# Mutating a nanobody against a bacterial universal stress protein

Our target is a bacterial universal stress protein: MKILFCTGGSEKSENAIRAGTSLATKLGAEATVLSVGPPHDMINKLLGAEFRMSEVTIDTDRAVIKNTSKYAESGAKILKKAGINVIAKTARGEIADEILREAESGNYDFIVVSAKGKPGDRRLLGSNTRKVLAKAKIPVYVV

Our starting binder is a nanobody, numbered sequentially along its chain: EVQLVESGGGLVQAGGSLRLSCVASGITLSNNANAWYRQPPGNERDWVATIYKERTKYADSVKGRFTVSRDNAKNTLYLQMNSLEPEDTATYYCWDIHNFIWGQGTLVTVSS

Predicted structure:
């Protein structure tokens, strides 16, 4: 049994991983923790050729890669502490699309997502969670 | 922990002004590129402005009316919004591009 977890590095996303740890333990599951960073074209649009900030764009892109990896490893560490066999993965792009792409390319039984969206979002479900629920082909556990 | 906290939103009449603040902790803003985004009711987040050092860029819809600035000593990002219009009604978010961490947002309502 294999579970896909997601984290953007926030305490809310790591709390979702903690909540899903009991499920993974009871099922004897393996896990992947995916972190999705902003795509390069978004960084380039905001900072790139129009601002003549190509050096800043390169440095920012490196920081995004580093921080995405850091978030995935931090989430994986939570599961490792509970004795779960876990790997950390990173992707870049639109968050829900990359979650769905990983779910389709891997052999996962469940996706675990947080109910809450970004800070300040008053809706019951965050926009990425709603998109994942609408399009996922495997069960989604919302915590 | 990296945290961004917006404040300064509220209800204002068209033609009015507001100054939004975003206080950062866990990072130093002066080394990063930072942006303001806004999410109108029922819509997706739209980019408003970007600042890196002394360089700024604005969305066409806010040019000449909004000014982004940063106080490095206070580790605070600002958005001065002048000549507000009802279409400026949105929740405003600050965003640190390097860490891709969002603030909680502050609501701006512009009445006609």
């Amino acid at each position: 049994m294999k579970i896909l977890f997601c984290t953007g590095g926030s305490e809310k996303s790591e709390n979702a991983i903690r909540a899903g740890t009991s499920l993974a333990t009871k099922l004897g599951a393996e896990a992947t923790v995916l972190s999705v960073g902003p795509p390069h074209d978004m960084i380039n649009k905001l900072l790139g050729a129009e601002f003549r900030m190509s050096e800043v764009t390169i440095d920012t892109d490196r920081a995004v890669i580093k921080n995405t990896s850091k978030y995935a490893e931090s989430g994986a560490k939570i599961l490792k502490k509970a004795g779960i066999n876990v790997i950390a993965k990173t992707a870049r792009g639109e968050i829900a699309d990359e979650i769905l792409r990983e779910a389709e390319s891997g052999n996962y039984d469940f996706i675990v997502v947080s109910a809450k969206g970004k800070p300040g979002d008053r809706r019951l479900l965050g926009s990425n969670t709603r998109k994942v629920l609408a399009k996922a082909k495997i069960p989604v556990y919302v915590v | 922990e990296v945290q961004l906290v917006e404040s300064g939103g509220g209800l204002v009449q068209a033609g009015g002004s507001l100054r939004l603040s975003c206080v950062a902790s866990g990072i130093t803003l002066s080394n990063n590129a930072n942006a303001w985004y806004r999410q109108p009711p029922g819509n997706e987040r739209d980019w408003v402005a970007t600042i890196y050092k002394e360089r700024t860029k604005y969305a066409d819809s806010v040019k000449g009316r909004f000014t982004v600035s940063r106080d490095n000593a206070k580790n605070t990002l600002y958005l001065q919004m002048n000549s507000l219009e009802p279409e400026d009604t949105a929740t405003y978010y600050c965003w640190d591009i390097h860490n891709f961490i969002w603030g909680q947002g502050t609501l701006v309502t512009v009445s006609s």

Every structure and outcome we discuss is computed, and none is measured.

## Asn99Leu/Ile101Thr

When Asn99Leu/Ile101Thr is introduced into CDR3, the predicted complex is far weaker. In the starting binder, Asn99 hydrogen-bonds to the target's Asn67 and, through its backbone, to Tyr71, while Ile101 only grazes the target's Gly8 and Tyr71. The mutant cannot be placed on the target with confidence. We might suspect the lost amide, but this pair cannot separate the two mutations. The starting design remains the current lead.

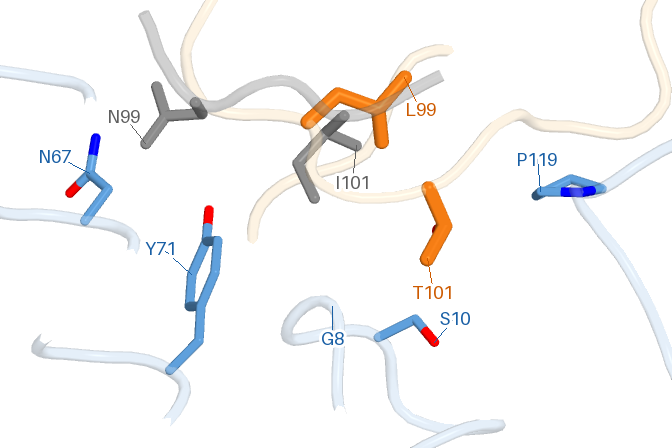
Asn99Leu/Ile101Thr is laid onto the earlier pose, with old side chains in gray, new ones in orange, and target residues, including Gly8, Asn67 and Tyr71, in blue. Each close-up shows one of several predicted models, with close polar atoms joined by dashes; the text goes by what most predictions agree on, which may be fewer bonds.

## His98Asn

The computed outcome of His98Asn is an essentially unchanged complex. In CDR3, histidine hydrogen-bonds to the target's Thr60 and rests against Thr60 and Ala63. Asparagine lets go of Thr60 but keeps the Ala63 contact and the backbone hydrogen bond to the target's Asn67. The Thr60 bond seems dispensable here, but with nothing gained, we keep histidine.

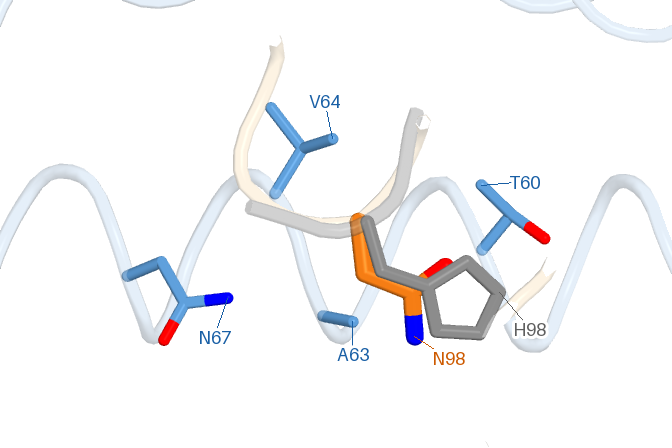
His98Asn is shown beside target residues Thr60, Ala63, Val64 and Asn67.

## Asn32Asp

With Asn32Asp in place, the binder roughly matches the current lead in the predictions. Neither side chain at this CDR1 position makes lasting contact with the target, which probably explains why the added charge matters little. Asn32 stays.

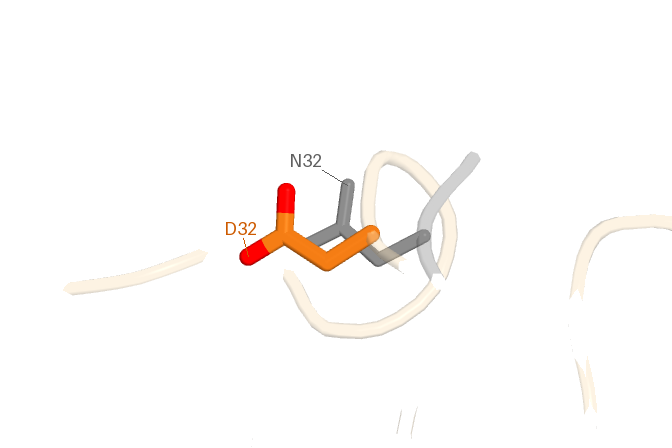
Asn32Asp is shown with no target residue near enough to draw.

## Ala33Thr/Thr50Phe

Our calculations indicate that Ala33Thr/Thr50Phe strongly favors complex formation. In CDR1, Ala33 touches the target's Leu47, whereas threonine hydrogen-bonds to the target's Thr60. In CDR2, Thr50 meets only the target's Phe51, whereas phenylalanine covers Leu47 as well. Nearby, the binder's Tyr52 gains a hydrogen bond to target Glu55, and its Lys57 gains one to the backbone of Leu47.

Plausibly, the ring buries a hydrophobic patch while the hydroxyl finds a polar partner, although we cannot divide the credit. This design becomes the current lead, and both mutations carry forward.

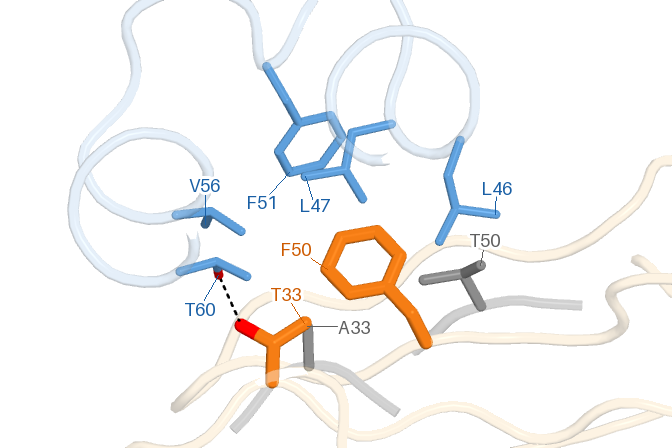
Ala33Thr/Thr50Phe is shown with target residues Leu46, Leu47, Phe51, Val56 and Thr60.

## Asn99Ile

With the current lead as the baseline, Asn99Ile sharply lowers predicted affinity. No reliable binding arrangement emerges, and this time position 99 changes alone. Isoleucine's branched hydrocarbon cannot replace the amide's hydrogen bond to the target's Asn67, and it may also disturb the backbone bond to target Tyr71. We keep asparagine.

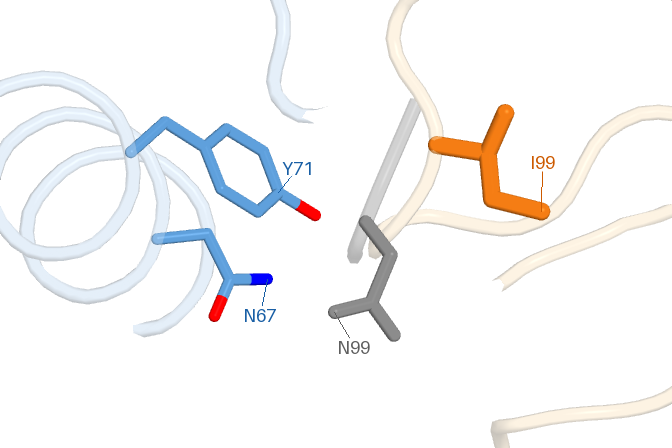
Asn99Ile is shown beside target residues Asn67 and Tyr71.

## Thr33Ile/Arg55Lys

Note that Thr33Ile/Arg55Lys weakens predicted affinity. The binder's Ile33 lies against the target's Val56 and Thr60, but lacks threonine's hydrogen bond to Thr60. In CDR2, Lys55 touches the target's Phe51, as arginine does. The bond from binder Tyr52 to target Glu55 also disappears, along with one from framework Arg45 to the backbone of target Pro119. Lost hydrogen bonds are a reasonable explanation, and we take neither mutation.

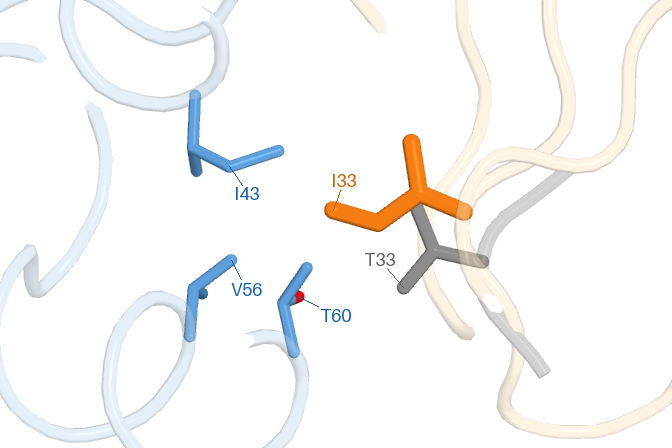
Thr33Ile is shown with target residues Ile43, Val56 and Thr60.

## Tyr52Leu/Lys57Gly

When Tyr52Leu/Lys57Gly is introduced, the modelled complex is much weaker. In the current lead, Tyr52 hydrogen-bonds to the target's Glu55 and Asp59 and leans on Val56; leucine retains only Val56. Glycine at binder position 57 gives up lysine's hold on the target's Leu47 and scarcely reaches Phe51. The binder shifts, and its Lys53 loses a salt bridge to Glu55. Stripping these polar links from CDR2 appears costly, so the lead stands.

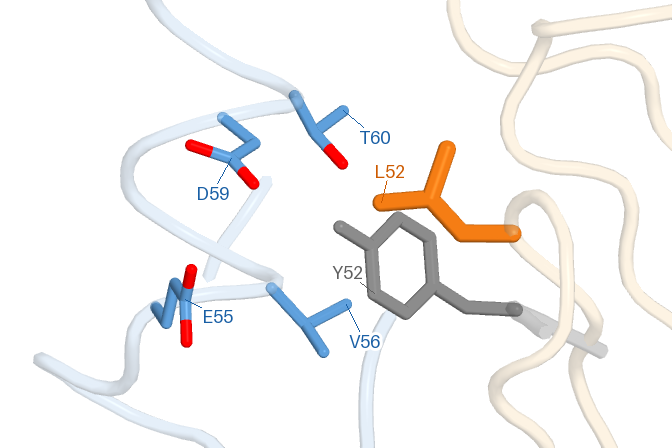
Tyr52Leu is shown with target residues Glu55, Val56, Asp59 and Thr60.

## Ile97Trp

The outcome of Ile97Trp is a complex of about the same predicted stability. In CDR3, isoleucine touches the target's Thr60, and tryptophan extends to Met42 and Ile43 too. Meanwhile, the binder's Trp95 loses its contact with Met42, so the gain and loss may cancel. We keep Ile97.

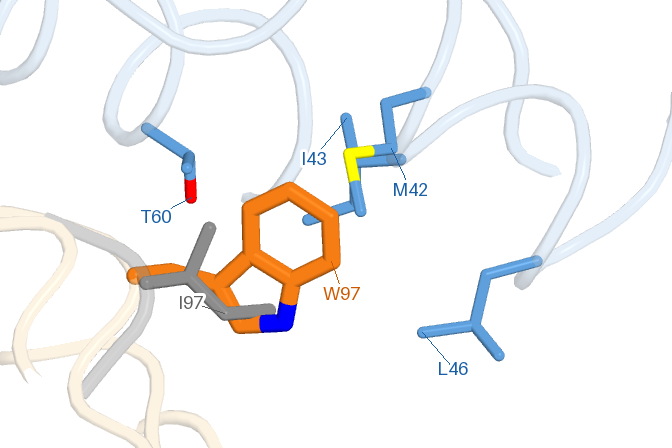
Ile97Trp is shown with target residues Met42, Ile43, Leu46 and Thr60.

## Phe100Ile

With Phe100Ile in place, the binder is predicted to outperform the current lead. This CDR3 phenylalanine contacts the target's Gly37, Pro38, Val64, Asn67, Thr68 and Tyr71. Isoleucine keeps only Pro38 and Val64, but the binder's His98 now reaches the target's Asp59 and hydrogen-bonds to it. Perhaps the smaller hydrophobic side chain lets the loop settle more comfortably, so touching more residues need not mean a better fit. We carry Ile100 forward in the new lead.

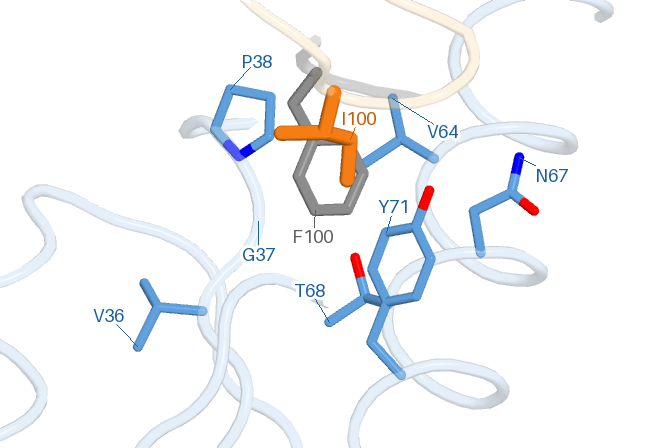
Phe100Ile is shown among target residues including Pro38, Val64, Asn67 and Tyr71.

## Trp95Phe

Our calculations indicate that Trp95Phe disfavors complex formation. Tryptophan in CDR3 sits against the target's Pro38 and Met42, while phenylalanine holds no consistent contact, presumably because its ring falls short. A new salt bridge from binder Lys57 to target Glu50 does not appear to compensate. Trp95 stays.

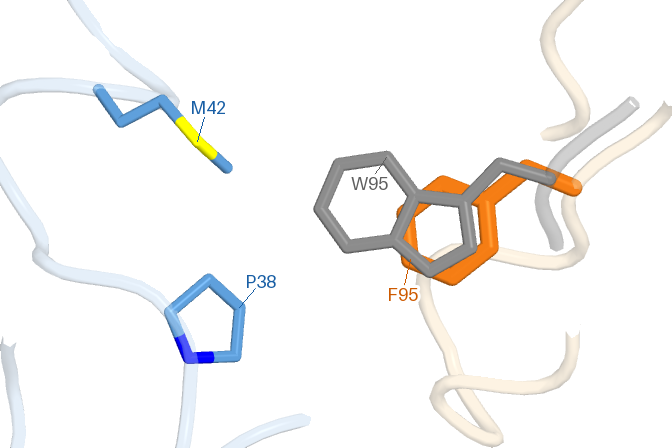
Trp95Phe is shown beside target residues Pro38 and Met42.

## His98Tyr

Relative to the current lead, His98Tyr greatly lowers expected affinity. The binder's histidine lies along the target's Asp59, Thr60 and Ala63, hydrogen-bonding to Asp59. With tyrosine, the binder's placement becomes uncertain. Since the compact asparagine is tolerated in an earlier design, the larger ring may crowd this helix. We keep histidine.

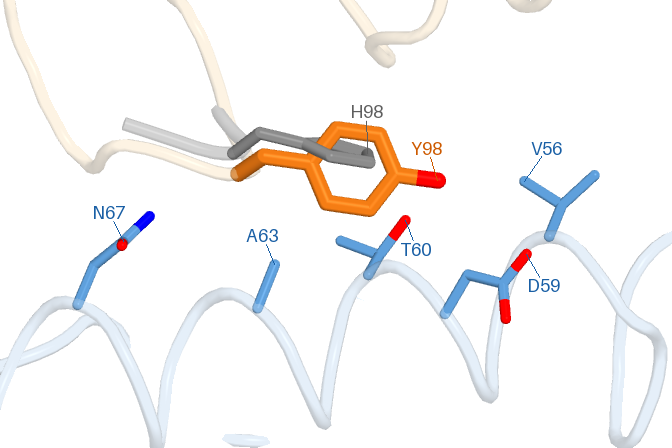
His98Tyr is shown with target residues including Asp59, Thr60, Ala63 and Asn67.

## Arg55His/Trp95Asn

Notice that Arg55His/Trp95Asn greatly weakens predicted affinity. The binder's His55 still meets the target's Phe51, but its Asn95 loses tryptophan's contacts with target Pro38 and Met42. Binder Tyr52 also parts from target Glu55. This fits a need for a large hydrophobic surface at position 95, though His55 may share the blame. Neither mutation is kept.

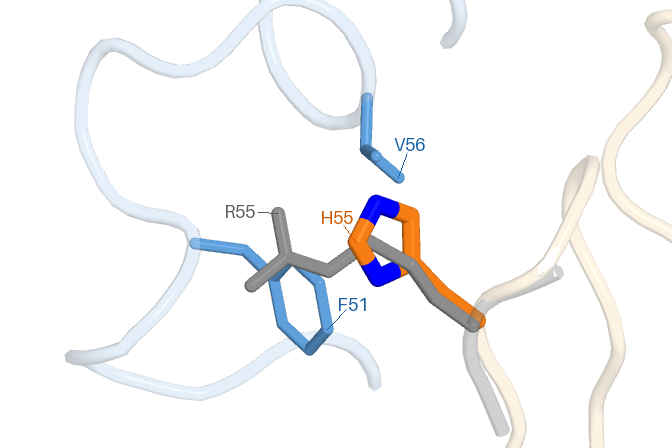
Arg55His is shown beside target residues Phe51 and Val56.

## Asn99Asp

When Asn99Asp is introduced, the computed complex is far weaker, and its geometry is unreliable. Aspartate has nearly the shape of asparagine, but it is charged and its side chain cannot donate a hydrogen bond. Together with the hydrophobic replacements, this suggests that the target's Asn67 favors a neutral amide partner. Asn99 stays.

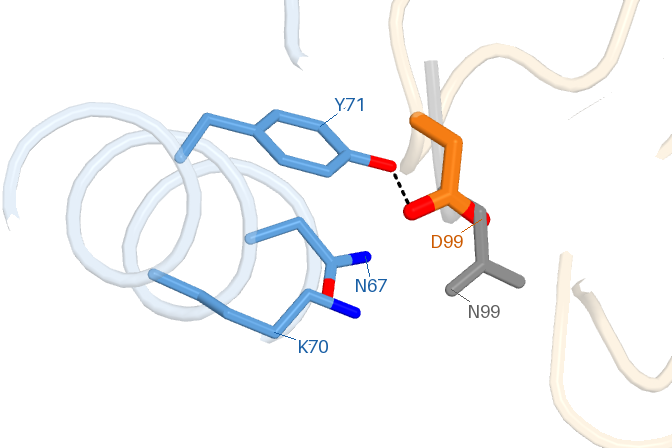
Asn99Asp is shown with target residues Asn67, Lys70 and Tyr71.

## Tyr52Asn/His98Tyr

The predicted outcome of Tyr52Asn/His98Tyr is a strongly destabilized complex. The original side chains hydrogen-bond to the target's Glu55 and Asp59, respectively, and the mutant gives us no trustworthy structure to compare. His98Tyr is very damaging alone, so we learn little about Asn52. The lead is unchanged.

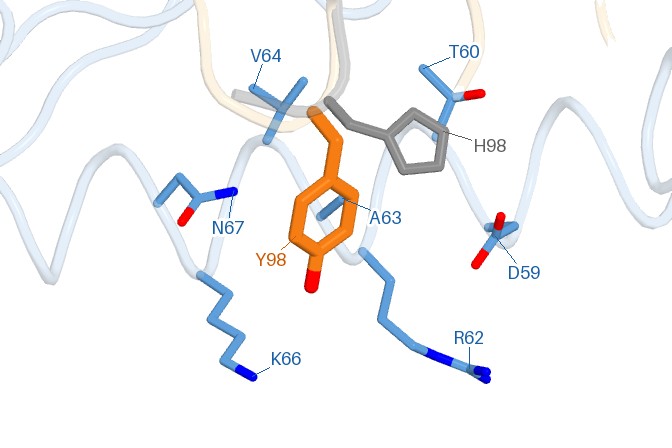
His98Tyr is laid onto the earlier pose, near target residues including Asp59, Thr60, Ala63 and Asn67.

## Phe50Tyr/Tyr52Trp

With Phe50Tyr/Tyr52Trp in place, the modelled binder is about level with the current lead. Its Tyr50 keeps the target's Leu47 and trades Phe51 for Leu46. Its Trp52 still lies against the target's Glu55 and Val56, but hydrogen-bonds to Asp59 instead of Glu55. These aromatics seem to do comparable jobs, and we stay with Phe50 and Tyr52.

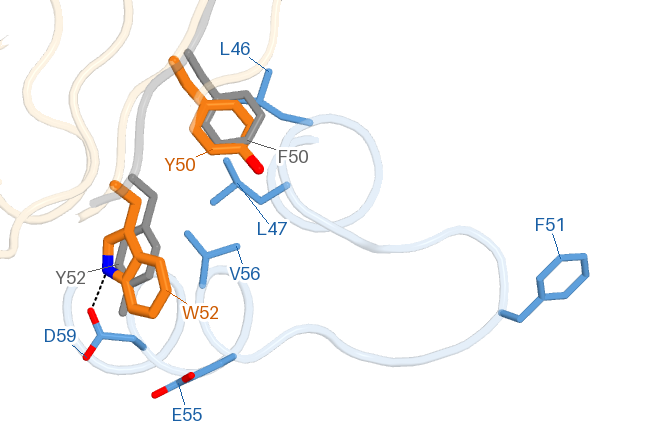
Phe50Tyr/Tyr52Trp is shown with target residues Leu46, Leu47, Phe51, Glu55, Val56 and Asp59.

## Ile97Val

Our calculations indicate that Ile97Val is roughly neutral toward complex formation. Valine preserves the contact with the target's Thr60. Elsewhere, binder Lys57 gains a salt bridge to target Glu50 and loses a bond to the backbone of target Leu46. Position 97 apparently accepts hydrophobic side chains both smaller and larger than isoleucine, which we retain.

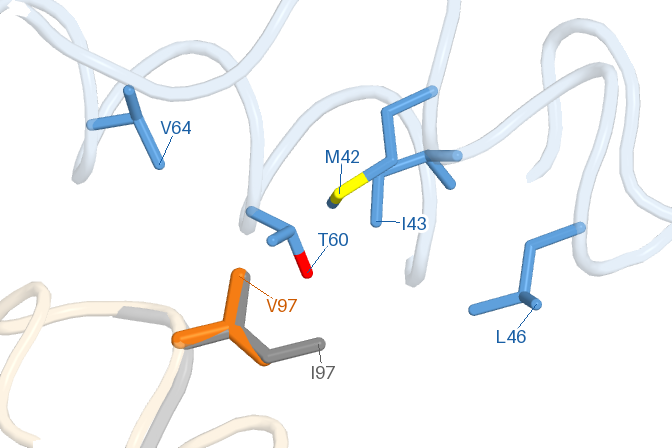
Ile97Val is shown with target residues including Met42, Leu46 and Thr60.

## Tyr52Phe

Taking the current lead as the baseline, Tyr52Phe lowers predicted affinity. Only a hydroxyl is removed. The binder's ring still touches the target's Val56, but its hydrogen bond and contact with Glu55 vanish. This is our cleanest suggestion that position 52 benefits from donating a hydrogen bond to an acidic partner. Tyrosine stays.

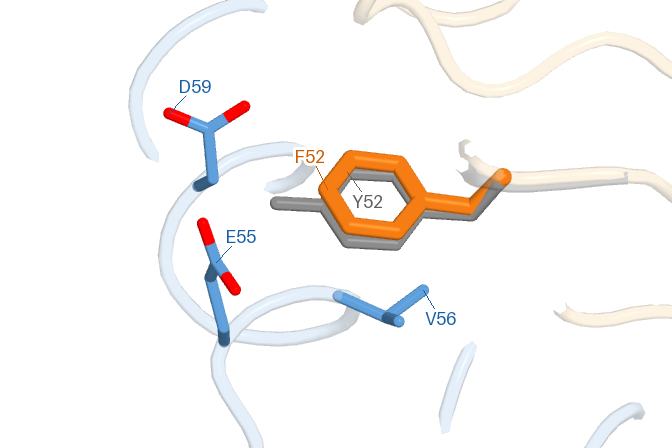
Tyr52Phe is shown beside target residues Glu55, Val56 and Asp59.

## Arg55Trp/His98Phe

As for Arg55Trp/His98Phe, it severely weakens computed affinity. In the lead, Arg55 touches the target's Phe51 and His98 bonds to the target's Asp59; the mutant finds no convincing placement. The result echoes His98Tyr, although the bulky Trp55 could also contribute. We take neither mutation.

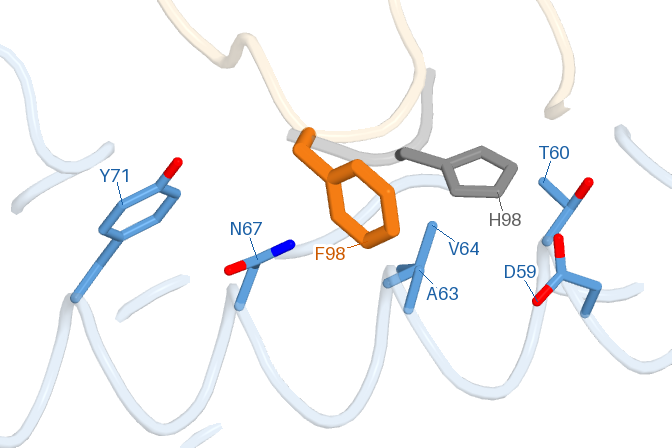
His98Phe is laid onto the earlier pose, near target residues including Asp59, Thr60, Ala63 and Asn67.

## Ala33Thr/Thr50Phe/Phe100Ile

The best design overall carries Ala33Thr/Thr50Phe/Phe100Ile, and its confidently modelled interface is predicted to be far better than the starting one. Here is its sequence: EVQLVESGGGLVQAGGSLRLSCVASGITLSNNTNAWYRQPPGNERDWVAFIYKERTKYADSVKGRFTVSRDNAKNTLYLQMNSLEPEDTATYYCWDIHNIIWGQGTLVTVSS

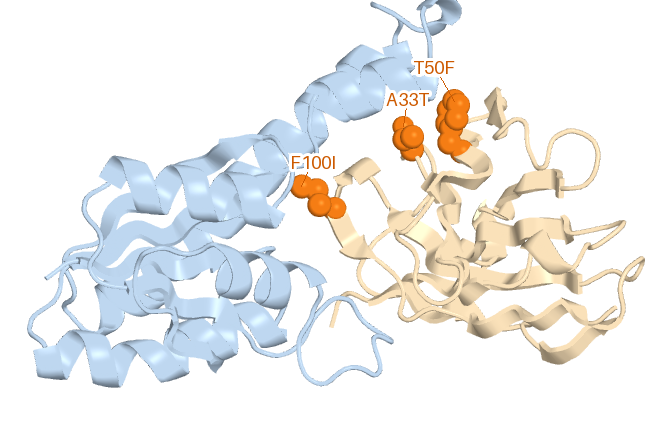
The whole final complex shows the target in pale blue and the binder in pale orange, with Ala33Thr/Thr50Phe/Phe100Ile as orange spheres.

So what does this target want? In CDR1 and CDR2, the predictions favor Thr33, bonding to the target's Thr60, together with an aromatic at position 50 over the hydrophobic patch around target Leu47. At binder position 52, they favor an aromatic that can donate a hydrogen bond to the target's Glu55 or Asp59.

In CDR3, they favor the large Trp95 against target Pro38 and Met42, a compact polar residue such as histidine at 98, and the neutral amide of Asn99 facing target Asn67. At binder position 100, isoleucine suits the target's Pro38 and Val64 better than phenylalanine does, while position 97 tolerates a range of hydrophobic sizes.

The predictions warn us against replacing the binder's Asn99, shrinking Trp95, removing the hydrogen-bond donor at 52, or putting tyrosine, and probably phenylalanine, at 98.